Side-chain replacements in a nanobody designed against translation initiation factor IF-1

The target was translation initiation factor IF-1 from endosymbiont GvMRE of Glomus versiforme.

Target sequence: MMSKKTIFLEEEGKIVKKYNVNSFQVQLTKNNLLVTADIANRLKSKDKRWKKIMEGDKVLVEIPLGDLKGRIIGLLS

Starting nanobody, numbered sequentially: EVQLVESGGGLVQAGESLRLSCAASGSVAGIIVSGWYRQPPGKQREGVAAISSGGRTGYAESVKGRFAISKANAKNTVYLQMNSLRPEDTAVYYCKVIKGGSAYWGQGTQVTVSS

All structures and changes in binding described here were computed, and none was measured.

The first candidate carried p.Ser102Asn in CDR3, where the serine only grazed target Leu68. The replacement was predicted to be neutral. Asparagine came no more fully into contact with Leu68, and framework Glu46 lost its packing against target Lys5. The starting design remained the parent, the best design so far.

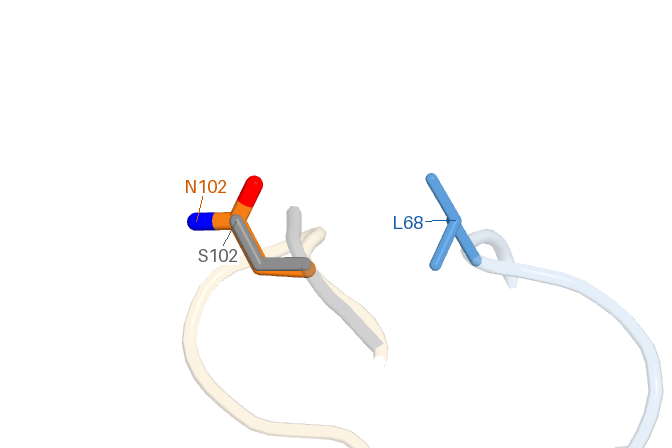
The p.Ser102Asn replacement near target Leu68, with the old side chain gray, the new one orange and target residues blue. These views use one predicted model apiece and draw its polar contacts as dashes; a bond that most other predictions lack is treated as absent in the text.

The same serine was enlarged further in p.Ser102Tyr. Again the predicted effect was neutral. The ring merely brushed target Leu68, and the same Glu46 contact disappeared, suggesting that position 102 lay too far out for its side chain to matter much.

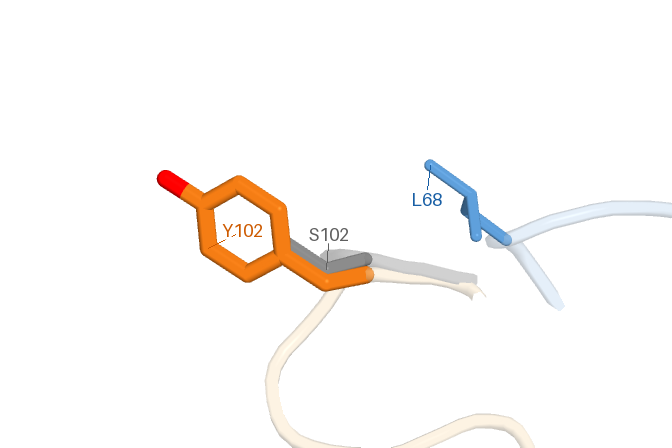
The p.Ser102Tyr replacement near target Leu68.

In CDR2, p.Ser52Asn replaced a serine that packed against target Leu9 and Glu11 and hydrogen-bonded to Glu11. This was predicted to be strongly deleterious, and no reliable binding pose emerged. Asparagine can also donate hydrogen bonds, but its larger amide may not have fitted where the compact hydroxyl did.

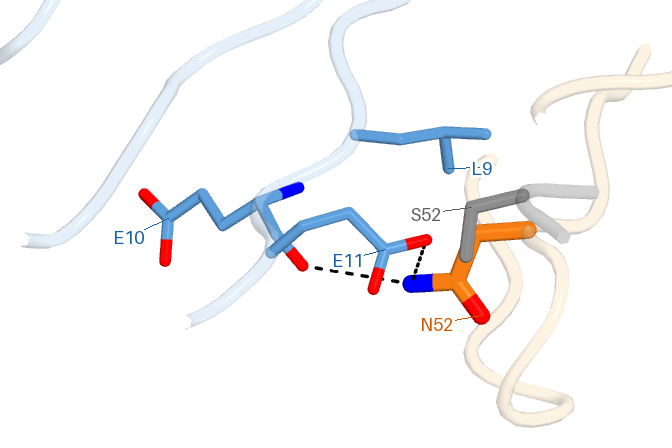
The p.Ser52Asn replacement with target Leu9, Glu10 and Glu11.

The next candidate combined p.Val33Phe in CDR1 with p.Thr57Glu in CDR2. Val33 rested against target Ile63 and Leu65, whereas Thr57 scarcely reached target Leu9. The pair was predicted to be strongly deleterious and left the complex uncertain. A phenyl ring might have crowded the hydrophobic contact, although the added charge could also have been responsible.

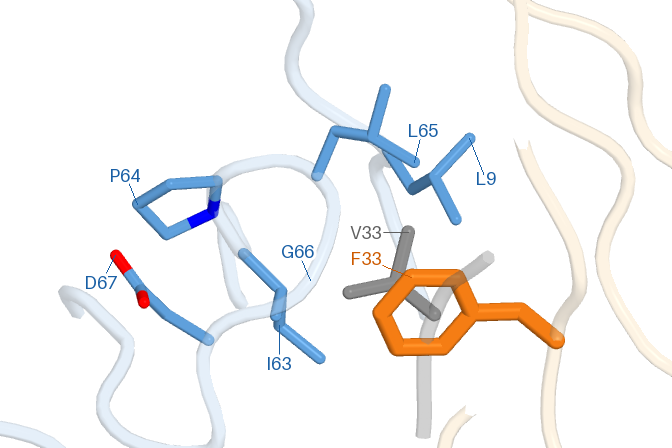
The p.Val33Phe replacement with target Leu9 and Ile63 through Asp67.

Replacements p.Ala50Trp and p.Ile98His were made together. Ala50 in CDR2 nestled against target Ile7, Leu9 and Leu65, and Ile98 in CDR3 lay against target Leu68. The prediction was strongly deleterious, with no dependable pose. Tryptophan plausibly overfilled a space suited to a methyl group, and histidine brought polarity to a nonpolar contact, but their effects were not separated.

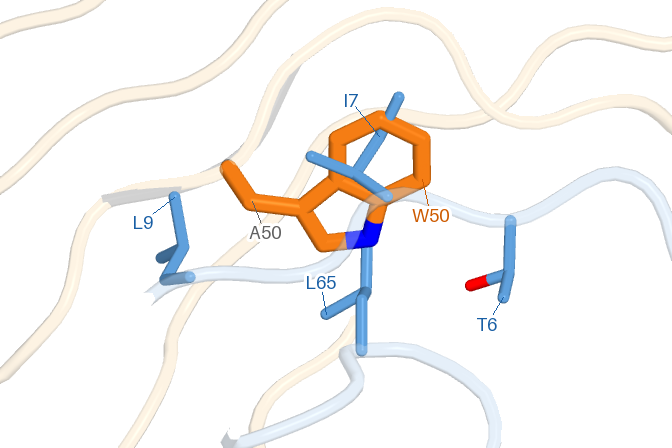
The p.Ala50Trp replacement, overlaid on the parent's pose, with target Thr6, Ile7, Leu9 and Leu65.

Another candidate paired p.Thr57Leu with p.Gly101Phe in CDR3. The original residues made only glancing contact with target Leu9 and Leu68, respectively. Together the replacements were predicted to be deleterious. The complex could not be modelled reliably, so it was unclear which bulkier side chain was poorly accommodated.

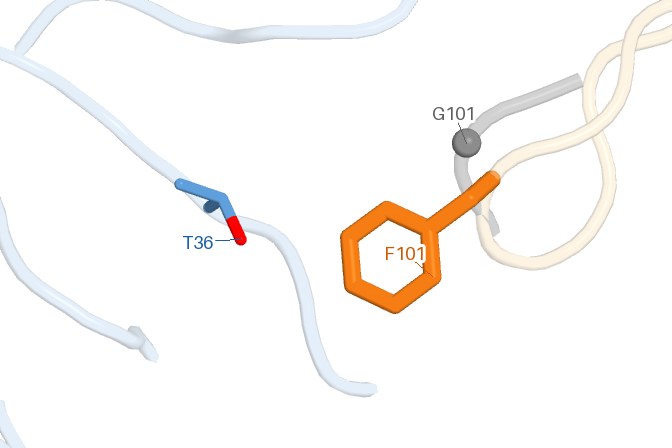
The p.Gly101Phe replacement near target Thr36.

Adjacent CDR2 glycines were altered by p.Gly54Thr and p.Gly55Asn. The Gly54 backbone hydrogen-bonded to target Lys30, and Gly55 skimmed target Glu11. This candidate was predicted to be deleterious and had no well-defined pose. Glycine permits backbone angles that most residues resist, so either replacement might have distorted the turn.

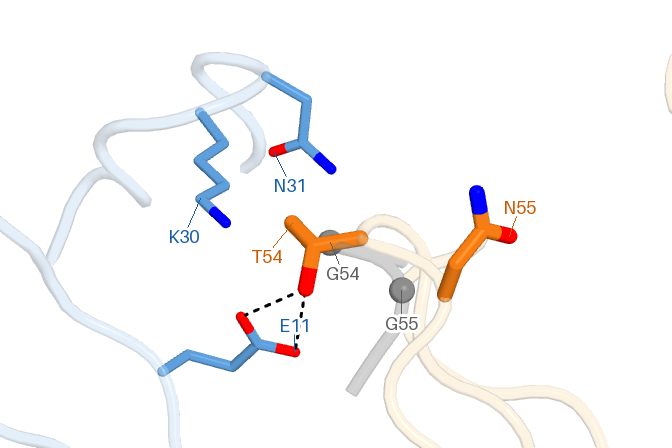
The p.Gly54Thr and p.Gly55Asn replacements with target Glu11, Lys30 and Asn31.

In CDR1, p.Gly30Ile changed a residue at the fringe of target Leu33; it was accompanied by p.Ser52Asn, at the serine bonded to target Glu11. A strongly deleterious effect was predicted, again without a reliable pose. Because p.Ser52Asn alone had done the same, little could be inferred about Ile30.

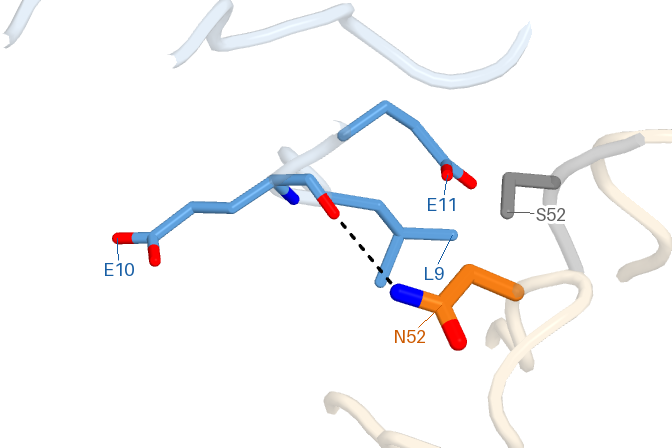
The p.Ser52Asn replacement in this candidate, with target Leu9, Glu10 and Glu11.

The single replacement p.Gly101Leu added a side chain where the binder had only grazed target Leu68. It was predicted to be strongly beneficial, and this candidate became the parent. Leu101 packed against Leu68, and binder Ile98 gained contact with target Leu65, while hydrogen bonds from framework Tyr37 to target Thr6 and between the backbones of binder Gly47 and target Lys5 were lost. Fuller burial of the target's leucines probably outweighed those losses.

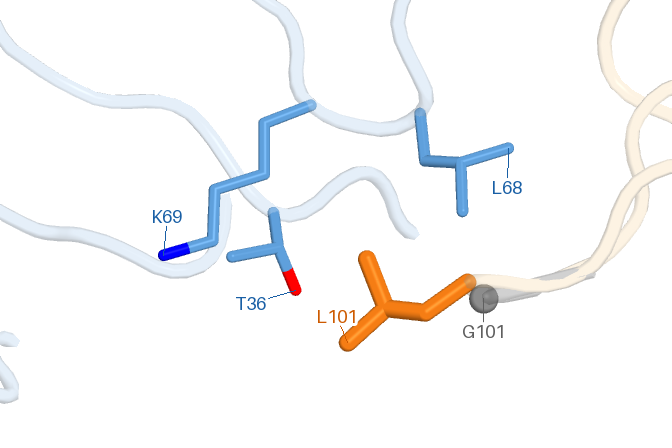
The p.Gly101Leu replacement with target Thr36, Leu68 and Lys69.

The leucine resting on target Leu68 was then shortened by p.Leu101Val. This was predicted to be strongly deleterious, and the pose became uncertain. Hydrophobicity alone was apparently insufficient: valine has less reach, and its branching next to the backbone may have constrained the loop.

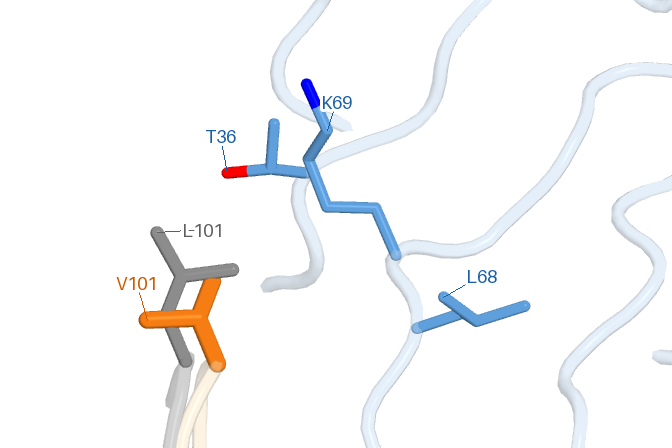
The p.Leu101Val replacement with target Thr36, Leu68 and Lys69.

Replacements p.Ile98Arg and p.Leu101Lys introduced positive charges where Ile98 covered target Leu65 and Leu68, and Leu101 covered Leu68. The combination was predicted to be deleterious. Arg98 packed against target Leu65, Asp67 and Leu68 and hydrogen-bonded to the backbone of Pro64, Asp67 and Leu68, but Lys101 hardly met Leu68. Binder Ile32 gained packing on target Leu33, and the Tyr37 and Gly47 bonds returned. These gains may not have repaid the lost leucine contact and the cost of desolvating charged groups.

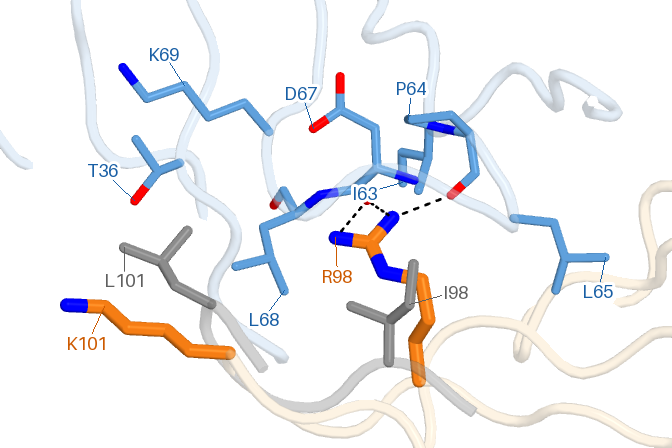
The p.Ile98Arg and p.Leu101Lys replacements with target Thr36, Ile63 through Leu65, and Asp67 through Lys69.

With p.Leu101Asp, a carboxylate took the place of the leucine on target Leu68. The predicted effect was strongly deleterious. Asp101 made only marginal contact, and Ile98 lost its packing on target Leu65. The Tyr37 and Gly47 bonds again reappeared, supporting the inference that they mattered less than nonpolar coverage here.

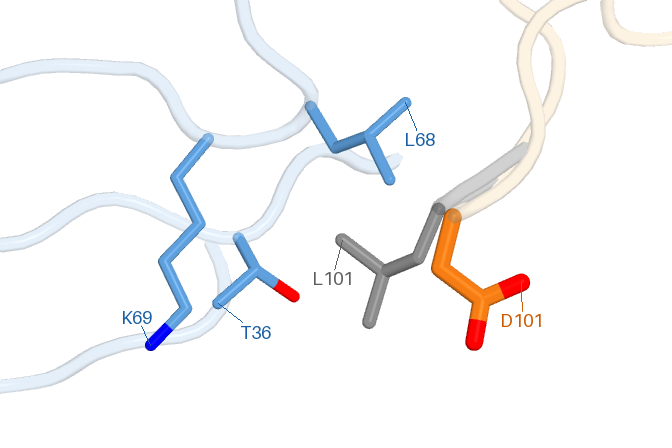
The p.Leu101Asp replacement with target Thr36, Leu68 and Lys69.

In CDR2, p.Gly58Asp and p.Tyr59Gln changed residues that lightly touched target Ile7, with Gly58 also near target Leu9. The pair was predicted to be beneficial and was carried forward as the new parent. Asp58 packed against Ile7 and hydrogen-bonded to the backbone of target Phe8, whereas Gln59 only brushed target Thr6 and Ile7. A carboxylate is a good acceptor for an exposed backbone amide, which offered a plausible explanation, although neither replacement was tested alone.

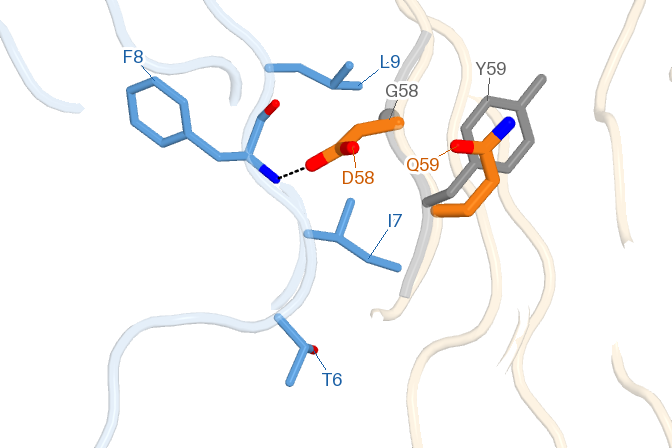
The p.Gly58Asp and p.Tyr59Gln replacements with target Thr6, Ile7, Phe8 and Leu9.

Next, p.Asp58Gln lengthened and uncharged the side chain that met target Ile7 and the Phe8 backbone. It was predicted to be strongly deleterious. Gln58 retained both interactions, so local contacts did not explain the result. Elsewhere, binder Ile32 and Ile98 lost packing on target Pro64, and Ile98 also on Leu65, while binder Ser52 and Lys96 gained packing on target Leu9 and Leu65, respectively. The longer side chain may have shifted the binder's seating.

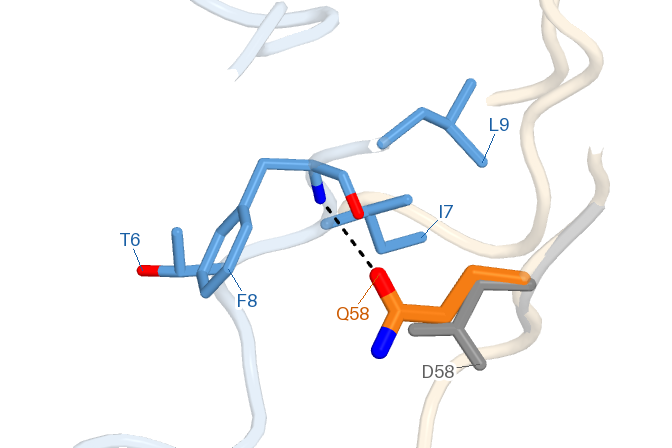
The p.Asp58Gln replacement with target Thr6, Ile7, Phe8 and Leu9.

Replacements p.Ser52Ala and p.Ser53Ala removed the hydroxyls of serines that hydrogen-bonded to target Glu11 and Asn31, respectively. Their joint effect was predicted to be strongly deleterious, and no trustworthy pose remained. Since alanine adds no bulk, lost hydrogen bonding was a likelier cause than crowding, though each serine's share was unknown.

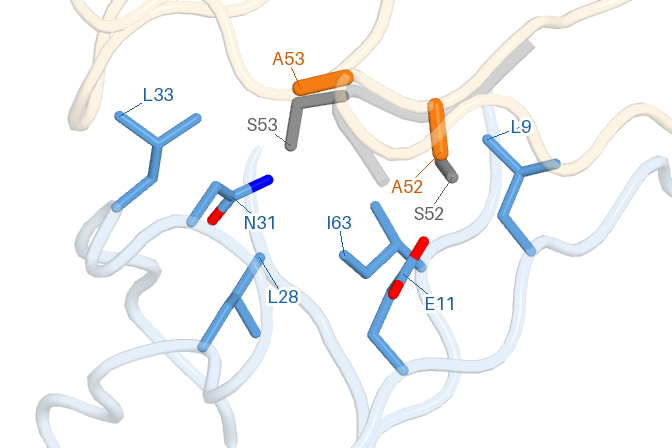
The p.Ser52Ala and p.Ser53Ala replacements with target Leu9, Glu11, Leu28, Asn31, Leu33 and Ile63.

A further CDR2 candidate combined p.Ile51Gly and p.Gly55Asn, at residues in slight contact with target Leu9 and Glu11, respectively. It was predicted to be strongly deleterious and could not be placed reliably on the target. Such slight contacts explained little; Ile51 may instead have supported the loop from within, or Gly55 may have enabled its turn.

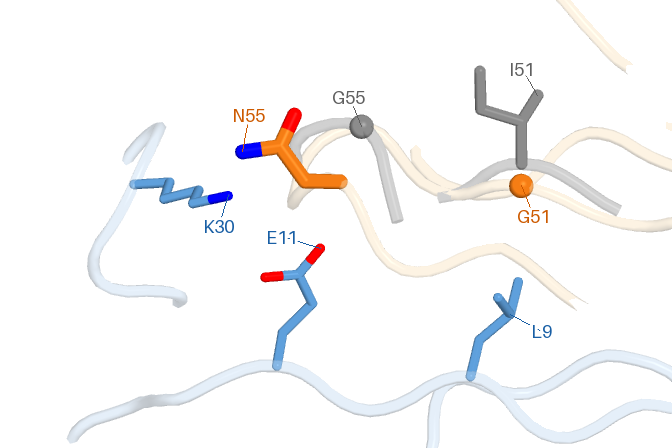
The p.Ile51Gly and p.Gly55Asn replacements, overlaid on the parent's pose, with target Leu9, Glu11 and Lys30.

The best design overall carried p.Gly58Asp, p.Tyr59Gln and p.Gly101Leu. It was predicted to bind far better than the starting nanobody, with moderate confidence in the modelled interface.

Final sequence: EVQLVESGGGLVQAGESLRLSCAASGSVAGIIVSGWYRQPPGKQREGVAAISSGGRTDQAESVKGRFAISKANAKNTVYLQMNSLRPEDTAVYYCKVIKGLSAYWGQGTQVTVSS

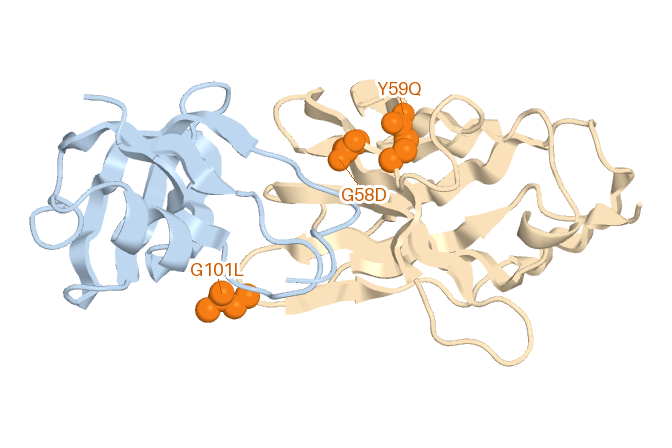
The final complex, with the target pale blue, the binder pale orange and side chains differing from the start as orange spheres.

The predictions favored aliphatic coverage of the target's Ile63 to Leu68 loop. Binder Leu101 met Leu68, Ile98 spanned Pro64, Leu65 and Leu68, and Val33 and Ala50 lay against Ile63 and Leu65, respectively. Binder Ile32 bridged target Leu33, Val35 and Pro64, while Tyr37 and Lys96 hydrogen-bonded to the target's Leu65 backbone. In CDR2, short polar side chains were favored: Ser52 for target Glu11, Ser53 for Asn31, and Asp58 for the Phe8 backbone. Binder Gly54 and Arg56 added bonds to target Lys30 and the Glu10 backbone.

Valine or aspartate at binder position 101, asparagine at 52 and glutamine at 58 were individually disfavored, whereas position 102 tolerated both replacements tried. With less certainty, because they were tested only in pairs, the predictions also argued against aromatic bulk at 33 and 50, positive charges at 98 and 101, and replacement of Ile51 or the CDR2 turn glycines.